Scientist: The target is a DUF1883 domain-containing protein from Serratia: MDFLHAQLHLKMGDVVEVHCDRPCTILLMDDAAFAGYTHGQPGRHHGGHCDELPARFTAPADGVWHVVIDAGQFNSALTHSINIYPVN

The starting design is a 79-residue minibinder: DLALYARIFAKQRMRNPGRSPDIEDVIEVSEPERRVDEQGRPYYRIRRILRVRRNGREREYPSILNMPAAQFEAAVARQ

Modelled complex:
Amino acid sequence: MDFLHAQLHLKMGDVVEVHCDRPCTILLMDDAAFAGYTHGQPGRHHGGHCDELPARFTAPADGVWHVVIDAGQFNSALTHSINIYPVN
Amino acid sequence: DLALYARIFAKQRMRNPGRSPDIEDVIEVSEPERRVDEQGRPYYRIRRILRVRRNGREREYPSILNMPAAQFEAAVARQ
């Protein structure tokens, strides 16, 4: 894979905040969308190319969520963080 | 070295302006596992538990991190 991927178990309403040391594509996806993404056929997702960081997502439902950080050809030496702010 | 890799991924704490202080710790880190994807590209898989404290309450978030091998190795070299 040519991107950083984090699988998270979230509750609906949890906020995920993603920092990256450069502009990049930052996405939040469910299992089905992520499976498609790994085969070049992405489904429904949240986010996109982010020039304004940090990127923030609210989990739409309880369950497994996939964060992708894709800097393309600039992914080596990438510094990132993923922070979770629980809804309650 | 496992201890070095654990340090890279275990010790992130962040405060966000305008919120109550939150503490995020990585409280469990697996040994990074080198894998190869379906296209032959190497990556590392790391299993983690993220602990977040808010308003005196703690919550643990199971997490799996998959990182391109070049990115992971560069992060190690920066230590």
């Amino acid at each position: 894979m040519d991107f950083l991927h984090a699988q998270l178990h979230l509750k609906m309403g949890d906020v995920v905040e993603v920092h990256c040391d450069r502009p990049c594509t930052i996405l939040l996806m469910d299992d089905a969308a992520f499976a498609g993404y790994t085969h070049g056929q992405p489904g429904r997702h949240h986010g996109g190319h982010c020039d304004e960081l940090p990127a923030r997502f609210t989990a739409p439902a309880d369950g497994v969520w996939h964060v992708v950080i894709d800097a393309g050809q600039f992914n080596s030496a990438l510094t990132h963080s993923i922070n979770i702010y629980p809804v309650n | 070295d496992l201890a070095l890799y654990a340090r890279i991924f275990a010790k992130q704490r962040m405060r966000n302006p305008g919120r109550s202080p939150d503490i995020e710790d990585v409280i469990e880190v697996s040994e990074p596992e080198r894998r190869v994807d379906e296209q032959g590209r190497p990556y590392y898989r790391i299993r983690r538990i993220l602990r977040v404290r808010r308003n005196g309450r703690e919550r643990e978030y199971p997490s799996i991190l998959n990182m391109p091998a070049a990115q992971f190795e560069a992060a190690v070299a920066r230590q």

Where do they meet?

Colleague: A binder strand pairs with the target's backbone at His5 and Gln7. Binder Tyr61 lies against a largely hydrophobic patch, and a binder helix meets the target's Asn75–Thr79 loop. Nothing here has been made or tested; structures and outcomes alike are computed.

Scientist: The first step is p.Gln71Asn, where the helix touches target Asn75 and Leu78. What happens?

Colleague: Predicted affinity is lower, so the start remains the running best. The binder sits differently, with its Asn71 hydrogen-bonding to target Asp14 and the His9 backbone.

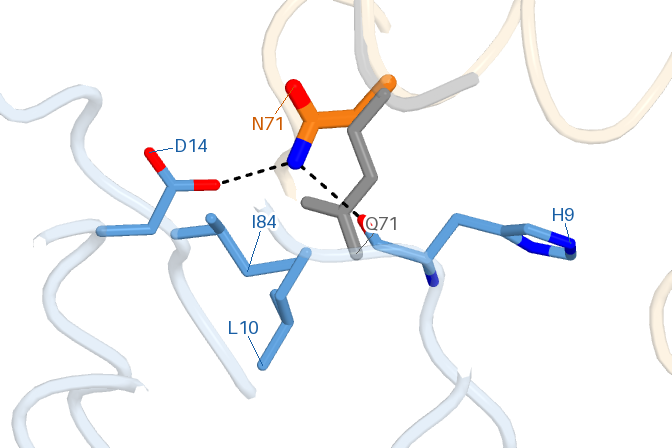
p.Gln71Asn, old side chain gray and new orange, with target His9, Leu10, Asp14 and Ile84 in blue. Only one of the repeated predictions is pictured each time, with dashes for its possible hydrogen bonds; the text counts only contacts that most of the models share.

Scientist: And p.Tyr61Asn/p.Pro68Tyr, on the pairing strand? The tyrosine contacts target Leu10, Asp14, Ile84 and Pro86; the proline, target Asp2 and Phe3.

Colleague: It scores far below the start, with no reliable placement. Losing the aromatic ring or crowding the proline's site could be responsible.

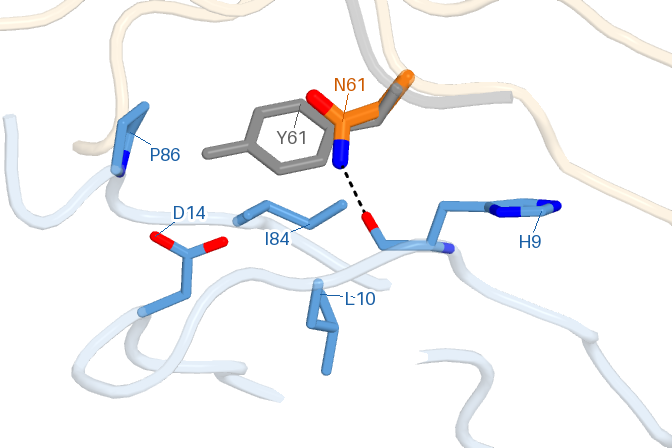
p.Tyr61Asn with target Leu10, Asp14, Ile84 and Pro86.

Scientist: What about p.Asn16Arg, at a loop residue hydrogen-bonded to target Tyr85?

Colleague: It is predicted to impair binding. The arginine finds no lasting partner, so the lost bond probably goes uncompensated.

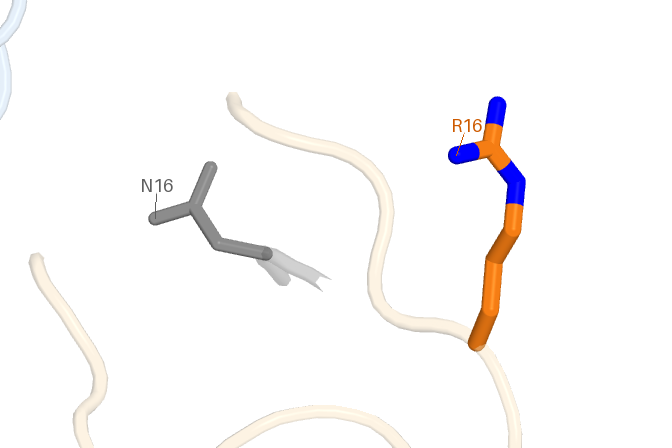
p.Asn16Arg, with no target residue close enough to draw.

Scientist: Then p.Asn16Leu/p.Tyr43Leu, which also replaces a strand tyrosine resting against target Met1?

Colleague: That comes out behind the start in the prediction. Binder Leu43 still touches target Met1, while Leu16 meets target Glu17 and Pro54. Leucine's side chain cannot hydrogen-bond, which may contribute.

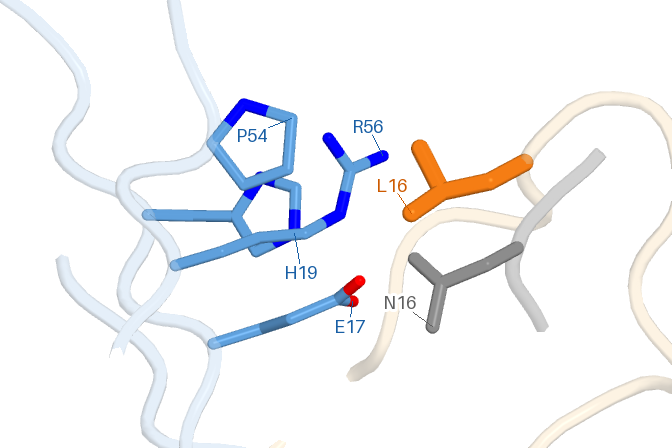
p.Asn16Leu with target Glu17, His19, Pro54 and Arg56.

Scientist: And p.Asn16Asp, again replacing the partner of target Tyr85?

Colleague: Predicted affinity is about unchanged, and the start stays. A salt bridge to target Arg56 may offset the lost hydrogen bond.

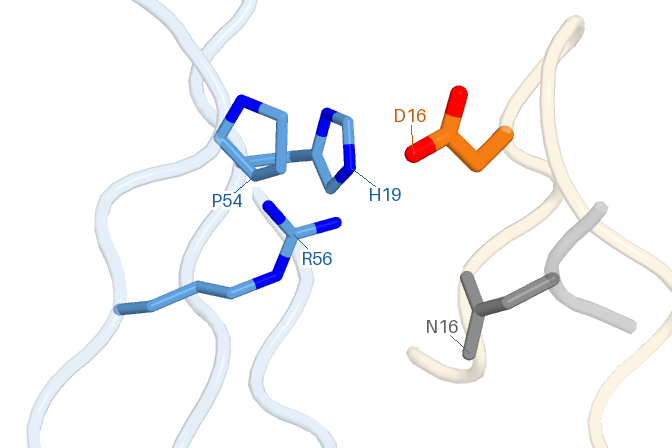
p.Asn16Asp with target His19, Pro54 and Arg56.

Scientist: Next is p.Met14Glu/p.Asp37Asn/p.Arg41Pro/p.Arg78Val. In order, the originals contact target His19; Met1; Met1 and Asp2; and Ala77 and Thr79.

Colleague: The set scores below the start. Binder Pro41 gains a backbone hydrogen bond with target Met1, but the salt bridge to target Asp2 disappears and the other three positions largely disengage. Those losses plausibly outweigh the gain.

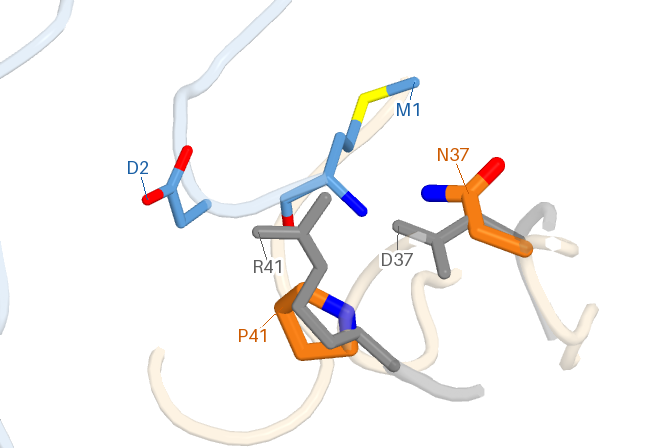
p.Arg41Pro/p.Asp37Asn with target Met1 and Asp2.

Scientist: How about p.Tyr43Gln/p.Leu50Val? The tyrosine lies against target Met1; the strand leucine grazes target Leu8 and Ile84.

Colleague: Predicted affinity is far lower, and the binder's placement becomes uncertain. Shrinking both side chains might undermine its sheet.

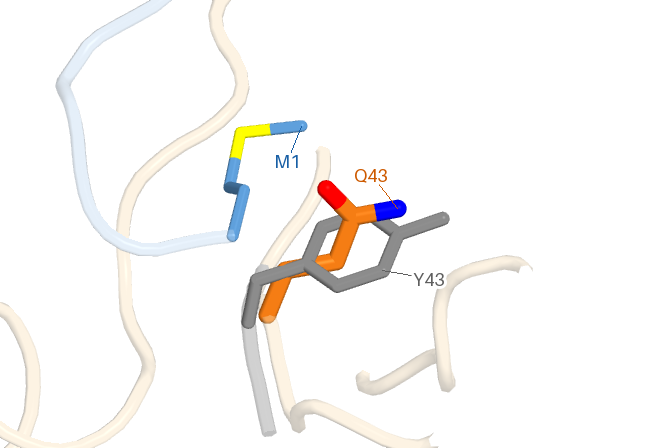
p.Tyr43Gln with target Met1.

Scientist: And p.Asn66Asp? This pairing-strand asparagine touches target Met1 and hydrogen-bonds to target His5.

Colleague: It is predicted to improve binding and becomes the running best. Aspartate keeps those contacts, and binder Arg78 gains a hydrogen bond to the target's Ser76 backbone. Negative charge may suit the histidine and the nearby amino terminus.

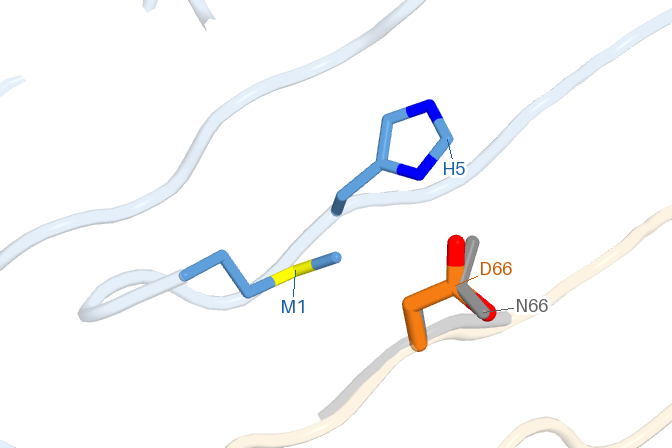
p.Asn66Asp with target Met1 and His5.

Scientist: From there, p.Val52Ala/p.Ile64Asp? The strand valine touches target Pro86; the isoleucine pairs with and lies against target Gln7.

Colleague: It scores level with the running best and is not kept. Binder Ala52 touches target Ile84 and Pro86. Binder Asp64 loses the packing but retains the backbone pairing, which may matter more.

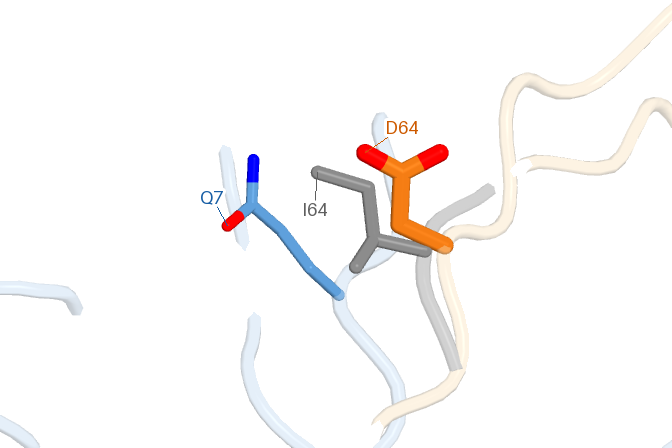
p.Ile64Asp with target Gln7.

Scientist: What of p.Asp25Thr/p.Ser30Ala/p.Ser63Ala/p.Gln71Asn? The first two lack stable target contacts, binder Ser63 bonds to the target's Gln7 backbone, and the glutamine now meets target Asn75 and Ser76.

Colleague: This comes out ahead in the prediction, and all four carry forward. Binder Ala63 loses that bond, but Asn71 touches target Leu4 and Ser76 and hydrogen-bonds to the target's Asn75 and Leu78 backbones. The shorter amide may fit here, though alone it scores below the start, so context seems important.

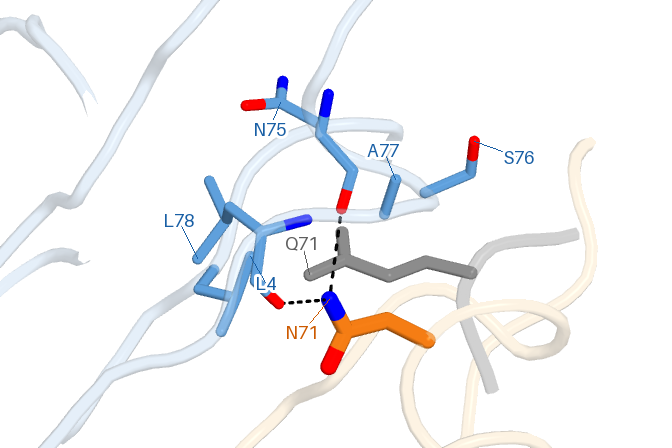
p.Gln71Asn with target Leu4, Asn75, Ser76 and Leu78.

Scientist: Then p.Arg13Phe/p.Val26Ser/p.Asp66Glu/p.Asn71Glu? The loop arginine touches target Asn83, the valine has no regular partner, and the others hold target His5 and the Asn75 loop.

Colleague: Together they are predicted to be harmful. The binder shifts: its Phe13 meets target Ala6 and Ile82, and its Glu66 keeps the aspartate's contacts. Binder Glu71 only skims the loop, perhaps because a carboxylate cannot donate hydrogen bonds.

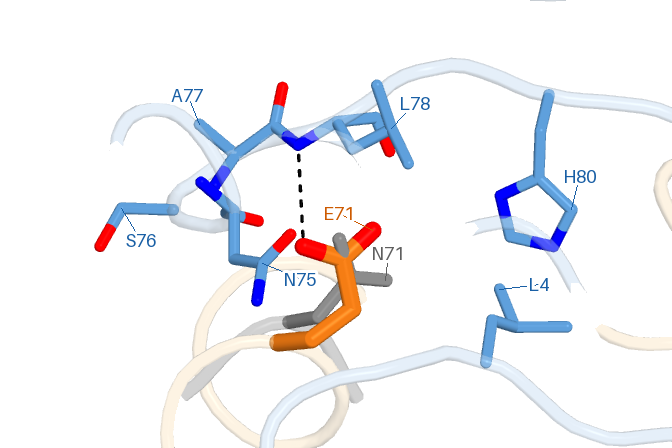
p.Asn71Glu with target Leu4, Asn75, Leu78 and His80.

Scientist: And p.Gln12Arg/p.Ile64Asp? The loop glutamine brushes target His80 and Ser81; the isoleucine still lies against target Gln7.

Colleague: Predicted affinity is higher, making this the running best. Binder Arg12 has no lasting target contact, and Asp64 keeps only the backbone pairing, so the contacts don't explain the gain.

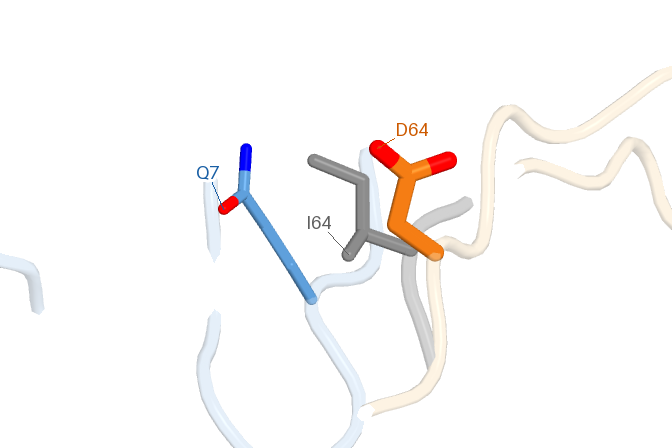
p.Ile64Asp with target Gln7.

Scientist: Take p.Arg13Ile/p.Arg15Asp/p.Pro68Ser/p.Asn71Met. Both loop arginines touch target Tyr85, the first also salt-bridging target Glu17. The proline covers target Asp2 to Leu4, and the asparagine bonds to the target loop.

Colleague: The set is predicted to impair binding. The first three positions largely let go, and binder Met71 touches target Leu4 and Asn75 without hydrogen bonds. The lost polar contacts probably contribute.

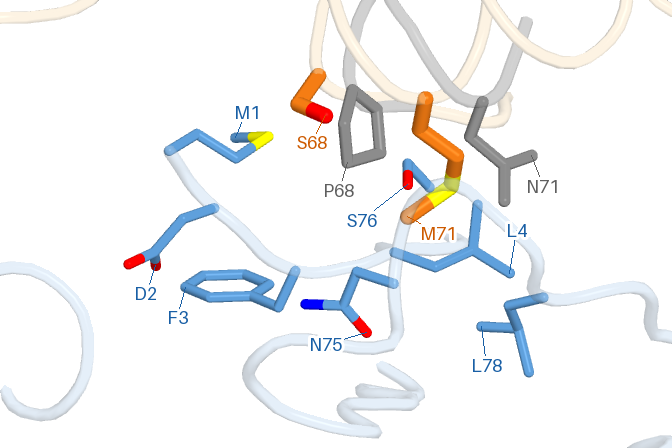
p.Asn71Met/p.Pro68Ser with target Asp2, Phe3, Leu4 and Asn75.

Scientist: What does p.Thr25Glu/p.Asp64Ile do? The threonine has no steady partner, and the aspartate pairs with target Gln7.

Colleague: It scores below the running best. Binder Glu25 stays unengaged and Ile64 regains its packing, while binder Leu50 loses target Ile84. Aspartate may be preferable at 64 in this background, but neither substitution is isolated.

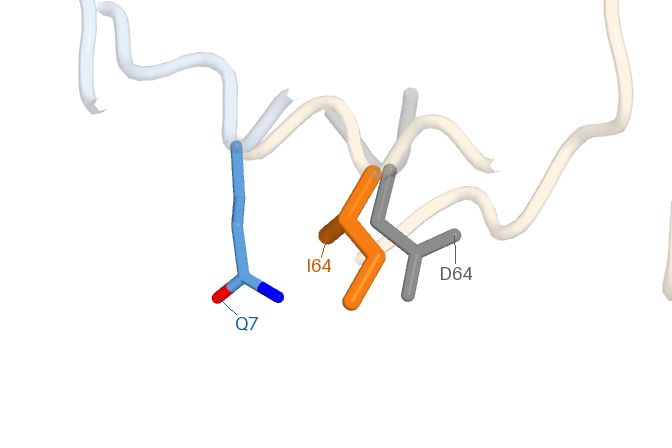
p.Asp64Ile with target Gln7.

Scientist: How does p.Arg13Ala/p.Leu65Ser fare? The arginine holds target Glu17 and Tyr85; the pairing-strand leucine touches target Ala6 and His80.

Colleague: Predicted affinity is lower. Both smaller residues mostly lose contact, and binder Asp66 loses a hydrogen bond to target His5. Either side chain may be too short.

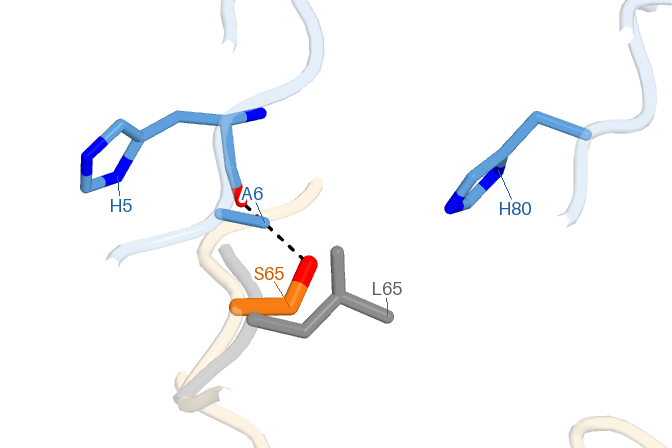
p.Leu65Ser with target His5, Ala6 and His80.

Scientist: And p.Arg13Gln/p.Arg41Val/p.Arg54Leu/p.Tyr61Ile? The arginines respectively meet target Glu17 and Tyr85, Met1 and Asp2, and, faintly, Tyr85 and Pro86. The tyrosine covers the hydrophobic patch and bonds to target Asp14.

Colleague: It comes out behind in the prediction. Binder Leu54 settles against target Pro86, but Gln13 and Val41 hardly engage, and Ile61 retains only target Ile84. Reduced coverage is a likely cause.

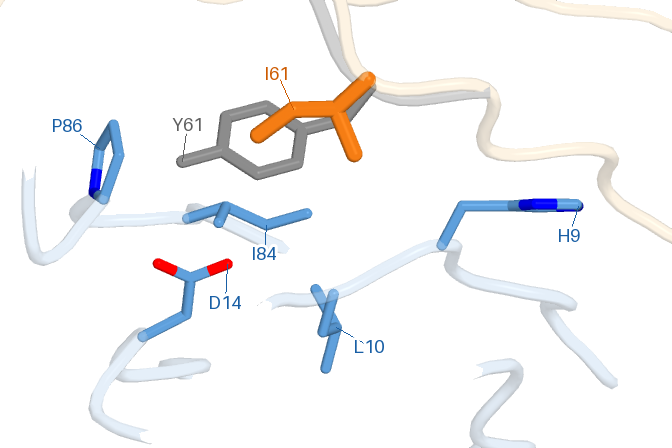
p.Tyr61Ile with target Leu10, Asp14, Ile84 and Pro86.

Scientist: What about p.Tyr61Trp/p.Pro68Trp, at that patch and beside target Asp2 to Leu4?

Colleague: It scores far below the running best, with no dependable binding arrangement. Tryptophan may be too bulky at either site.

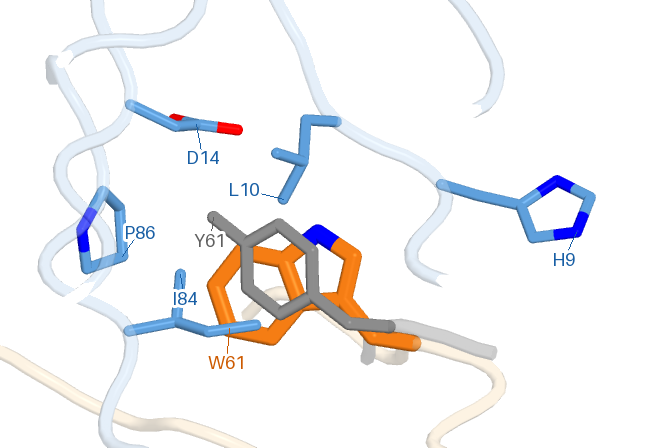
p.Tyr61Trp with target Leu10, Asp14, Ile84 and Pro86.

Scientist: And p.Arg15Leu/p.Ala70Pro? The arginine touches target Tyr85; the helix alanine, target Ser76.

Colleague: The pair is predicted to be harmless but is not kept. Both contacts fade, while binder Ile23 reaches target Tyr85, possibly compensating.

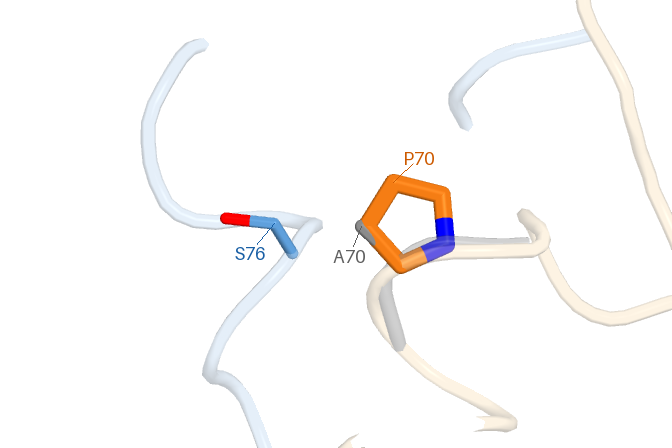
p.Ala70Pro with target Ser76.

Scientist: Which design is best overall?

Colleague: The one carrying p.Gln12Arg/p.Asp25Thr/p.Ser30Ala/p.Ser63Ala/p.Ile64Asp/p.Asn66Asp/p.Gln71Asn, with predicted affinity far above the start: DLALYARIFAKRRMRNPGRSPDIETVIEVAEPERRVDEQGRPYYRIRRILRVRRNGREREYPADLDMPAANFEAAVARQ

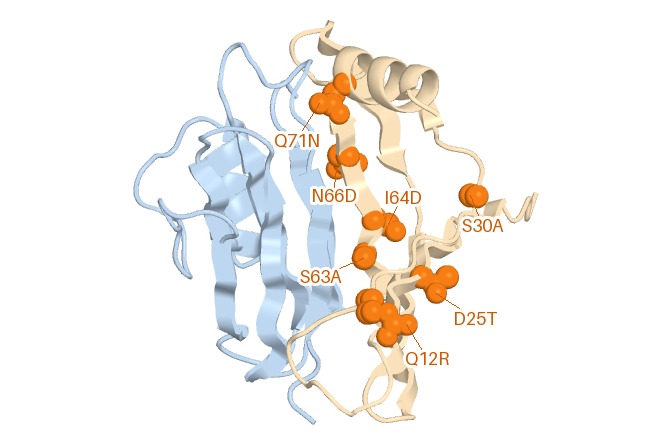
The final complex, target pale blue and binder pale orange, with substituted side chains as orange spheres.

Scientist: What does this target want from a binder?

Colleague: The predictions favor a strand whose positions 62, 64 and 66 pair with target His9, Gln7 and His5. Aspartate suits 66, the only gain isolated, and perhaps 64. Grouped substitutions suggest keeping binder Tyr61 on the hydrophobic patch, Leu65 against target Ala6 and His80, compact Pro68 beside target Phe3, and Arg13 by target Glu17 and Tyr85. In this background, they also favor a short amide at 71 that bonds to the target loop's backbone.

The predictions disfavor combinations that put large aromatics at binder position 68, replace its Tyr61 or Tyr43, or strip away its salt bridges.